# Changing a minibinder against a DUF35 domain-containing protein

The starting design is a 64-residue minibinder built from beta strands, and it lays its third strand alongside a strand of its target, a DUF35 domain-containing protein. All structures and binding outcomes here come from computation, and none has been measured.

Target sequence: MVIERGRPWWQGTEAGDLDEYLRAFSHGQVCAAVHARCEGCDGSVFGVSVDADNGYAERRCVRCGATHVMLDSAEAAGDADVGEAACPCGGEEFEVAVGFAERVDGELGWVFVGLRCTADGVLGIYLDWKIDYLPSRQLLELV

Starting design: MRSVKIAEIFERGNHLILQVQIYEDGEPVASQNIIRKKKNVEDGYVYFYLFDDGEKKLYKQKIR

Here is the predicted structure of the unmutated complex.
């Protein structure tokens, strides 16, 4: 068993538990999850900042400090007023995976930014949004 | 039937972090951490969207 339920928060013991959580959160609509890795140092633990009003998300590698604007949200960067993601335990360092749901035409239809707290394993969705343009599958490479 | 409860609220600078528990038919099924700007709280209410079966639904919750 890798995910515990029945508490206010679901918890996973490893980054791969985000895949199951994203699928459950989306009622099976997520068909693929892509885990973030730092391009500079190959680290897998990040601070995350979001602006849900403008649709902006960025991750900052805790090992090397490199920042990466996630998915298609770079167009919102000029208007973004970000808040830092934090776990109920107060932790601010996360493993990150993006879940992708497909439309009927095979393009991506929705993205879900999933975080696992490295301190206590709590799983959460911190931002999600609809994708309705074409082509969309390049987003799989922009996690 | 889906219901939503804000389990905890805490402040980070100019933002509130809302720790939202989502229930379906009385069972907890998910959580979402919603980050809202303090200036966007209106008359003690906060507004936020949650994903629900292919669409986003708007919630309004009193927080003081």
């Amino acid at each position: 068993m890798v995910i515990e339920r029945g508490r206010p928060w679901w918890q996973g013991t490893e980054a791969g538990d985000l895949d199951e959580y994203l699928r459950a959160f989306s009622h099976g609509q997520v068909c693929a999850a892509v885990h973030a890795r730092c391009e500079g140092c190959d680290g897998s633990v990040f601070g995350v900042s979001v602006d849900a009003d403008n649709g902006y998300a960025e991750r900052r590698c805790v090992r090397c400090g490199a920042t990466h604007v996630m998915l298609d949200s770079a167009e919102a960067a000029g208007d973004a007023d970000v808040g830092e993601a934090a776990c109920p335990c107060g932790g601010e360092e996360f493993e990150v995976a993006v879940g992708f749901a497909e439309r009927v035409d095979g393009e991506l239809g929705w993205v879900f930014v999933g975080l696992r707290c490295t301190a206590d394993g709590v799983l959460g969705i911190y931002l999600d949004w609809k994708i309705d343009y074409l082509p969309s599958r390049q987003l799989l490479e922009l996690v | 039937m889906r219901s939503v409860k804000i389990a905890e609220i805490f402040e980070r600078g100019n933002h509130l972090i809302l720790q939202v528990q989502i229930y379906e038919d009385g069972e907890p099924v998910a959580s979402q951490n919603i980050i809202r700007k303090k200036k966007n709280v209106e008359d003690g209410y906060v507004y936020f969207y949650l994903f629900d079966d292919g669409e986003k639904k708007l919630y309004k919750q009193k927080i003081r």

At the center, binder N33 pairs backbone to backbone with target I125. To one side, binder F51 rests against target F25, S26, W110 and F112. To the other, binder I35 meets target V50, G83 and A85, with salt bridges nearby.

## R2F/S31L/Q32W

What happens with nonpolar side chains at R2F in strand 1 and S31L/Q32W in strand 3? The design is predicted to bind more weakly, and it has no reliable pose. In the starting design, binder S31 hydrogen-bonds to the backbone of target L123, and binder Q32 to target D128. Trading these polar groups for bulk may disturb the central strand.

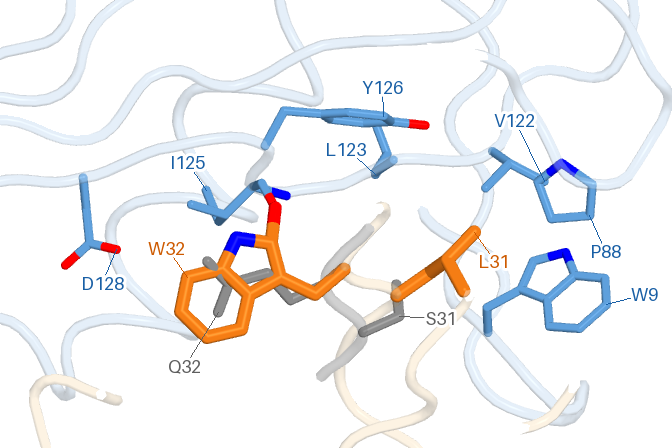
S31L/Q32W near target W9, L123, I125 and D128, with old side chains gray, new ones orange and target residues blue. The close-ups each come from a single predicted structure, whose polar contacts are dashed; the text goes by what most predictions agree on, which may be fewer bonds.

## Q21T/N33D/K56S

How does Q21T/N33D/K56S, in strands 2, 3 and 5, fare? It is predicted to bind much more weakly, and its placement is uncertain. Binder Q21 originally bonds to target P8, binder N33 to target A86, I125 and Y126, and binder K56 forms a salt bridge with target D128. Serine cannot keep that bridge, and aspartate may bury a charge.

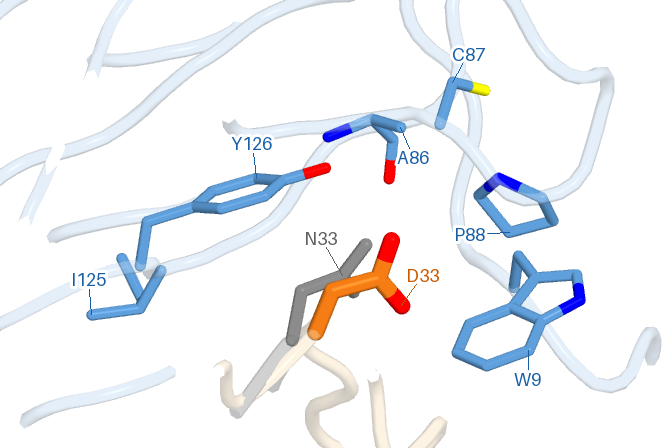
N33D laid onto the earlier pose, near target A86, P88, I125 and Y126.

## F10Y/V29L/F51V

What about F10Y/V29L/F51V, in strands 1, 3 and 4? Predicted binding is weaker, with no dependable pose. Binder F10 starts against target A86, and binder V29 only grazes target W10. Binder F51 has the broadest contact, so a small valine plausibly leaves the target's aromatic patch underfilled.

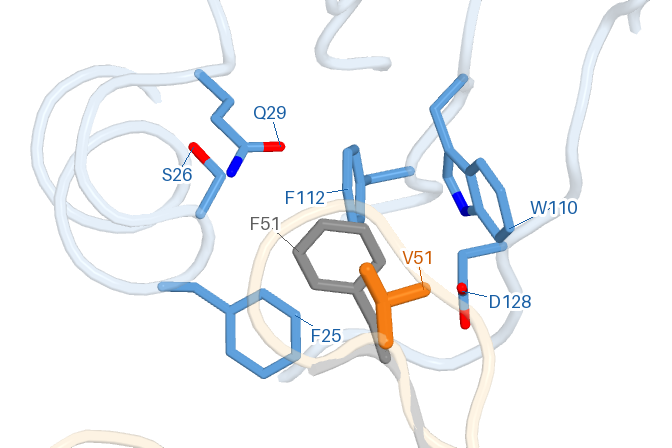
F51V beside target F25, S26, W110 and F112.

## A30M/N33F/F51W

What do larger side chains in strands 3 and 4, A30M/N33F/F51W, do? This design is predicted to bind more tightly and becomes the baseline for the changes that follow.

Where binder A30 touches only target F25, methionine also reaches target W10, Y21 and A24. Binder F33 gives up asparagine's side-chain hydrogen bonds but keeps the backbone pairing and lies against target P88, V122, G124 and Y126. Binder W51 retains the aromatic patch and adds target Q29. Fuller coverage of nonpolar surface probably helps, though the credit cannot be divided among the changes.

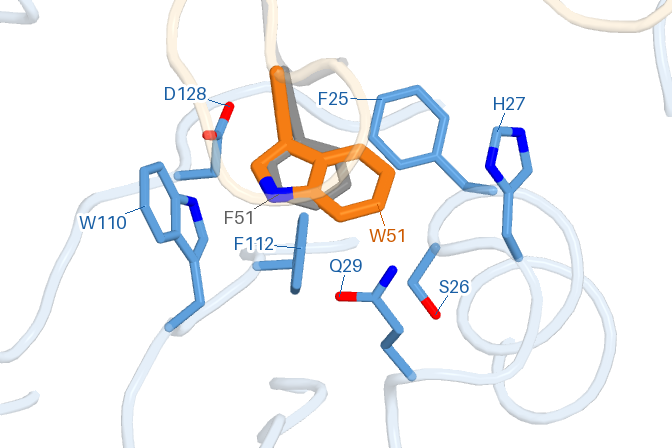
F51W among target F25, Q29, W110 and F112.

## R12L/F33Y/I35M

How does the baseline respond to R12L in strand 1 with F33Y/I35M in strand 3? The result is predicted to bind much more weakly and cannot be placed with confidence. Leucine cannot form binder R12's salt bridge with target E92. Tyrosine's added hydroxyl may fit poorly near target V122, as may the longer methionine near target V50.

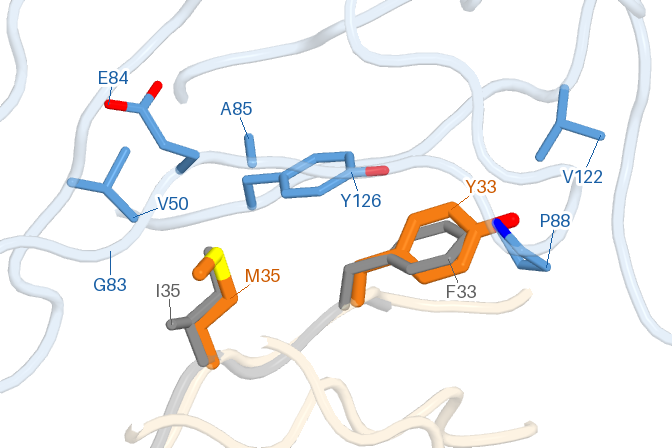
F33Y/I35M near target V50, A85, P88, V122 and Y126.

## F10Q/Y23L/E24A

Where does F10Q/Y23L/E24A, in strands 1 and 2, lead? To weaker predicted binding and a shifted pose. Binder F10 covers target A86, C87 and P88, while glutamine only brushes the proline. Alanine drops binder E24's hydrogen bond to target H27, and position 23 has no lasting contact either way. Binder M30 also leaves target W10 and Y21, so the cost may be spread widely.

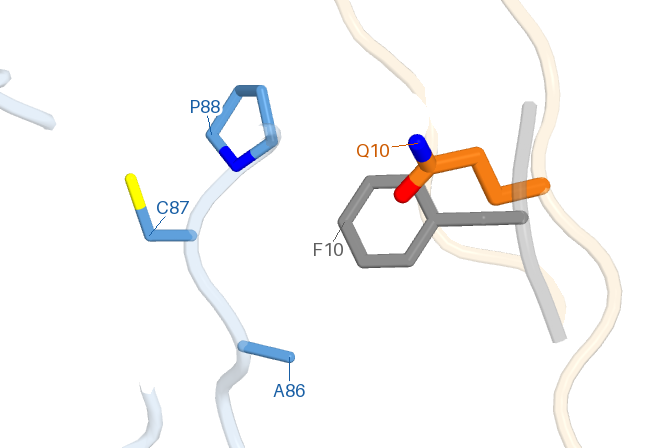
F10Q beside target A86, C87 and P88.

## K5R/M30H/E55K

What is the effect of K5R/M30H/E55K, in strands 1, 3 and 5? Predicted binding is about the same, and the baseline stays. Binder H30 keeps target Y21 and F25 but loses W10 and A24. Binder position 5 remains off the interface and 55 still skims target W110, suggesting that position 30 can manage with a smaller footprint.

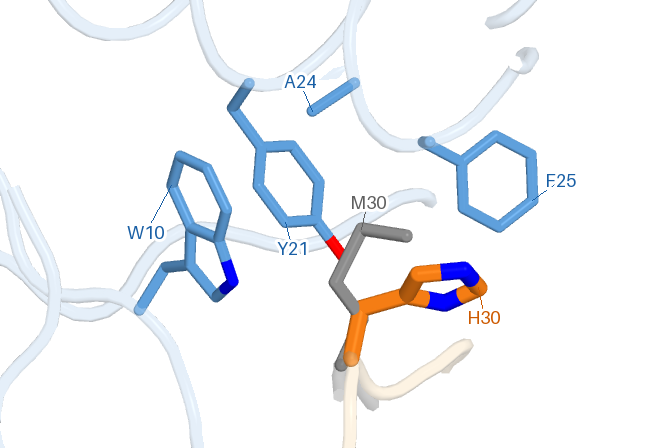
M30H with target W10, Y21, A24 and F25.

## K5H/H15T/Y23R

And K5H/H15T/Y23R, in strands 1 and 2? The design is predicted to bind more weakly. Binder H15 lies against target D81 and G83 and hydrogen-bonds to the D81 backbone, whereas threonine hardly reaches this loop. That is the likeliest cost, since binder positions 5 and 23 make no steady contact, although they could affect the fold.

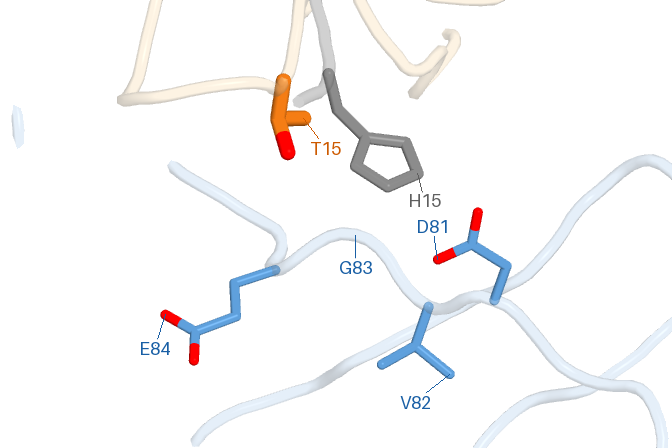
H15T next to target D81, V82 and G83.

## K5H/I17K/M30F

What comes of K5H/I17K/M30F, across the first three strands? Binding is predicted to weaken, and the contacts do not explain why. Binder F30 touches the same residues as methionine, binder K17 keeps target A86 and adds a bond to the target's E84 backbone, and position 5 stays clear. Binder D53 loses its bond to target H27, but that also happens in K5R/M30H/E55K without evident cost.

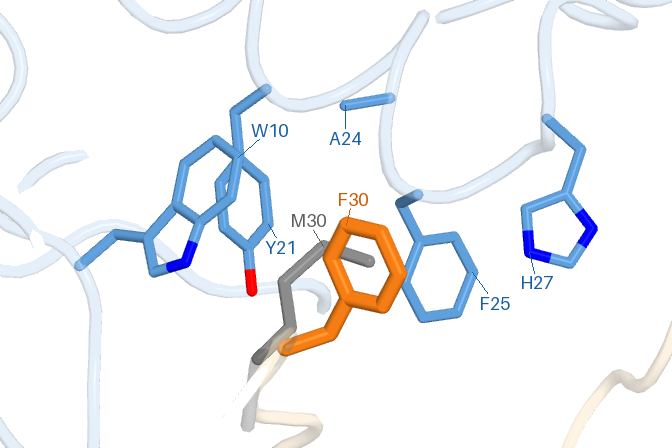
M30F among target W10, Y21, A24 and F25.

## I17V/Q19P/W51F

How do I17V/Q19P in strand 2 and W51F in strand 4 play out? Together they are predicted to bind more weakly. Binder V17 loosens isoleucine's contact with target A86, and binder F51 keeps the target's aromatics but loses S26 and Q29. Binder P19 still touches target W9, yet proline lacks a backbone NH and often disrupts strands. Any of these changes could contribute.

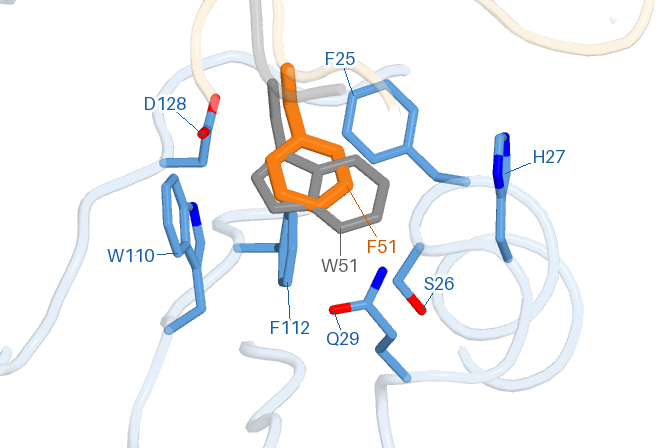
W51F beside target F25, S26, Q29, W110 and F112.

## Q32M/F33L/G54Q

What follows from Q32M/F33L in strand 3 plus G54Q in a loop? Weaker binding is predicted. Binder L33 keeps target P88 and Y126 but loses V122, G124 and the backbone pairing with I125. Binder M32 holds target F25 while losing I125 and D128, and position 54 stays marginal. The central strand appears less well seated.

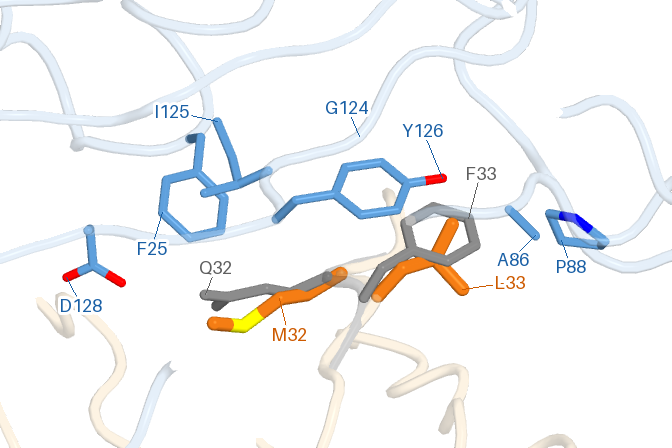
Q32M/F33L near target F25, P88, I125, Y126 and D128.

## K5I/S31L/K37R

How does K5I in strand 1 combine with S31L/K37R in strand 3? This design is predicted to bind more weakly, for no reason the contacts make clear. Binder L31 keeps its backbone bond to target Y21 and gains target W9, which binder Q19 loses. Binder R37 bridges to target D51 and D81 instead of target D53, while position 5 remains out of contact.

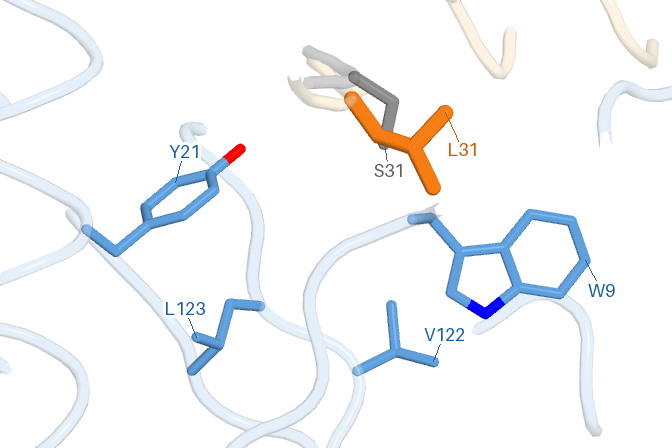
S31L with target W9, Y21, V122 and L123.

## I17Y/I35E/K37L

What does I17Y/I35E/K37L, in strands 2 and 3, bring? Much weaker predicted binding. Binder E35 loses isoleucine's packing on target V50, G83 and A85 and puts a negative charge near target D51. Binder L37 gives up the salt bridge to target D53. Binder Y17 keeps target A86 and gains a bond to the target's E84 backbone, but lost packing and charge repulsion probably outweigh that.

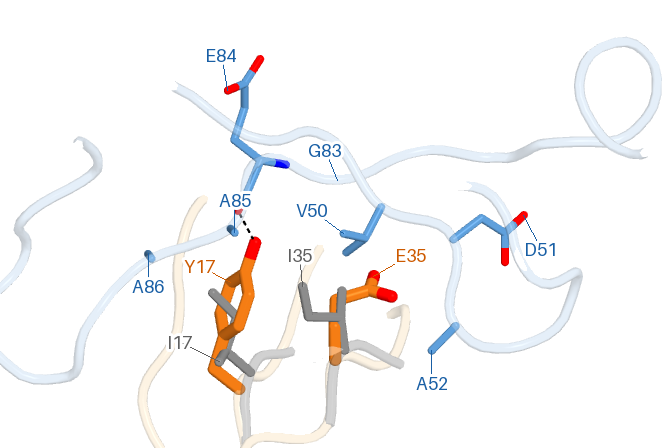
I17Y/I35E near target V50, D51, E84 and A86.

## R2L/F33I/W51L

What if strands 1, 3 and 4 take the aliphatic changes R2L/F33I/W51L? The design is predicted to bind much more weakly, with no trustworthy pose. Leucine cannot replace the baseline's hydrogen bond from binder R2 to target H27. The branched side chains at 33 and 51 probably also fail to cover the surfaces that flat rings occupy, around target Y126 and W110 respectively.

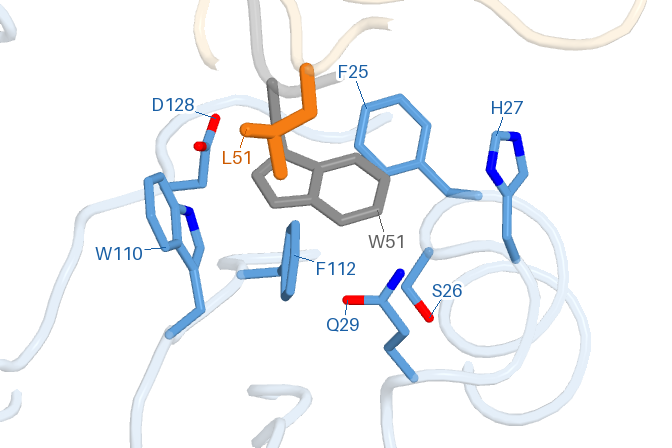
W51L laid onto the earlier pose, near target F25, W110 and F112.

## Q21L/I35V/W51F

How does Q21L/I35V/W51F, in strands 2 to 4, compare? It is predicted to bind more weakly, and the pose moves. Binder L21 still touches target P8, but the shorter V35 loses all steady contact and binder F51 leaves target F25. Binder V29 and M30 also lose target W10. Shrinking two packing residues together may let the binder slip.

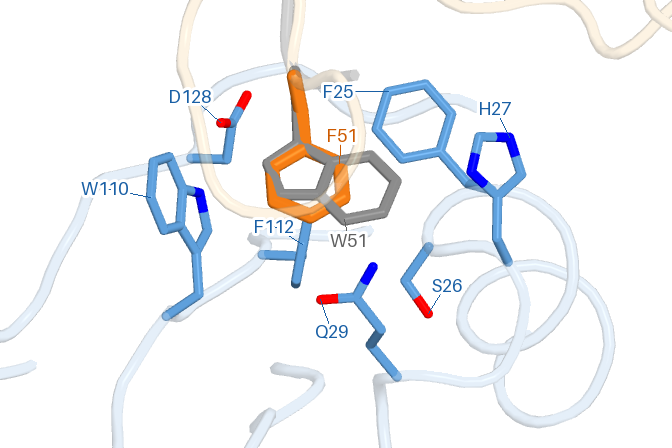
W51F among target F25, S26, Q29, W110 and F112.

## S31W/F33E/W51L

What is the result of S31W/F33E in strand 3 with W51L in strand 4? Predicted binding is much weaker, and no reliable pose emerges. Glutamate brings charge to the largely nonpolar site of binder F33, and leucine offers the target's aromatic patch less surface. Tryptophan may also crowd the spot where binder S31's backbone bonds to target Y21.

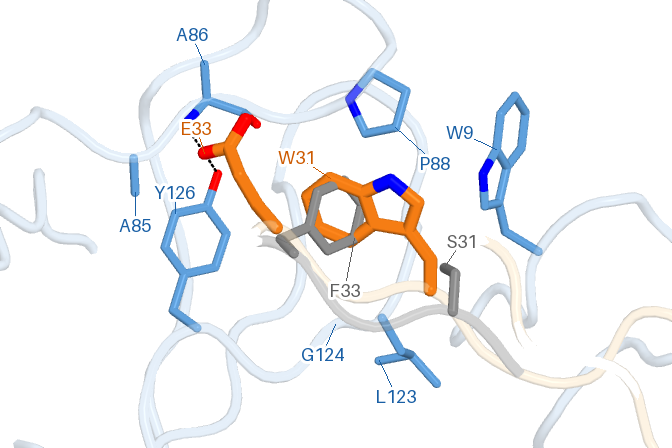
S31W/F33E near target W9, P88, G124 and Y126.

## H15R/R36L/W51Y

Where does H15R/R36L/W51Y, in strands 2 to 4, land? It is predicted to bind about as tightly as the baseline, which is kept. Binder Y51 holds target F25, W110 and F112 but not S26 or Q29, and binder L36 loses the salt bridge to target D53. Binder R15 adds a salt bridge to target D81 and a bond to the target's V82 backbone, so gains may offset losses.

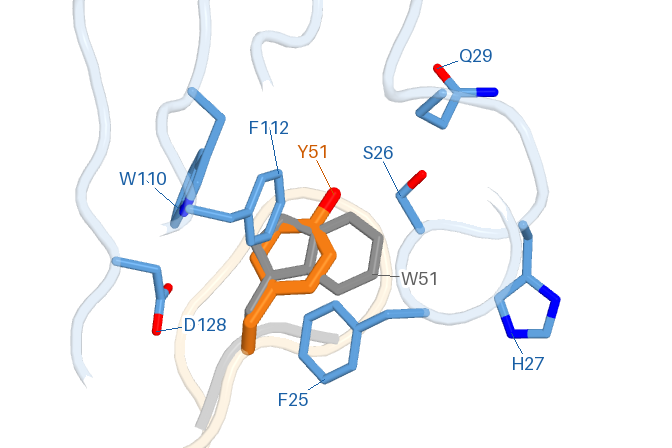
W51Y beside target F25, W110 and F112.

## Q19L/P28Y/L50V

What happens with Q19L/P28Y/L50V, in strands 2 to 4? The design is predicted to bind much more tightly and becomes the baseline. Binder P28 touches only target P8, whereas tyrosine lies against target R7 and P8 and hydrogen-bonds to the backbone of target P8 and W9. Binder L19 meets target W9 as glutamine does, now with a nonpolar side chain, and binder position 50 stays off the interface.

A firmer hold on this target loop is the likely explanation, even as binder F10 loses target A86 and C87 and binder Q32 loses target I125. None of the changes is tested alone.

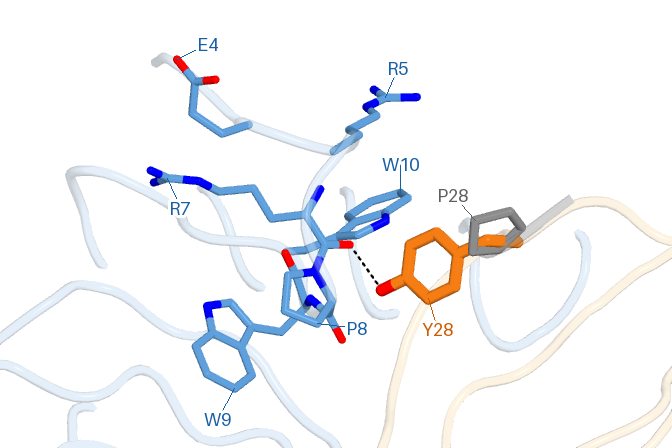
P28Y with target R7, P8, W9 and W10.

## A30M/N33F/F51W with Q19L/P28Y/L50V

The best design overall carries these six changes and is predicted to bind much more tightly than the start.

Final design: MRSVKIAEIFERGNHLILLVQIYEDGEYVMSQFIIRKKKNVEDGYVYFYVWDDGEKKLYKQKIR

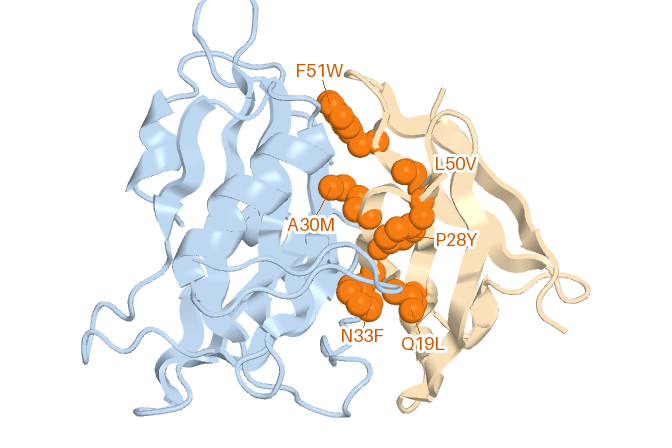
The whole final complex, with the target pale blue, the binder pale orange and side chains that differ from the start as orange spheres.

## What this target wants from a binder

The predictions favor a strand paired with target I125 and flanked by broad nonpolar contacts. Because the changes come in groups, each preference is an inference. Binder position 33 does best with phenylalanine against target P88, V122, G124 and Y126. Position 51 favors a large aromatic against target F25, W110 and F112, with tryptophan in the best design and tyrosine tolerated in one combination. Methionine suits position 30 beside the target's helix, where histidine also appears acceptable, and isoleucine suits position 35.

At the edges, the predictions favor binder Y28 together with L19 along the target's R7 to W9 loop, histidine or arginine at binder position 15, and lysine at 37 facing the target's aspartates. They argue against acidic residues at binder positions 33 and 35, aliphatic replacements for the rings at 33 and 51, and shorter side chains at 15, 17 and 35. Bulk alone is no guide either, since designs with a larger residue at 31, or with F33Y/I35M, are predicted to bind more weakly.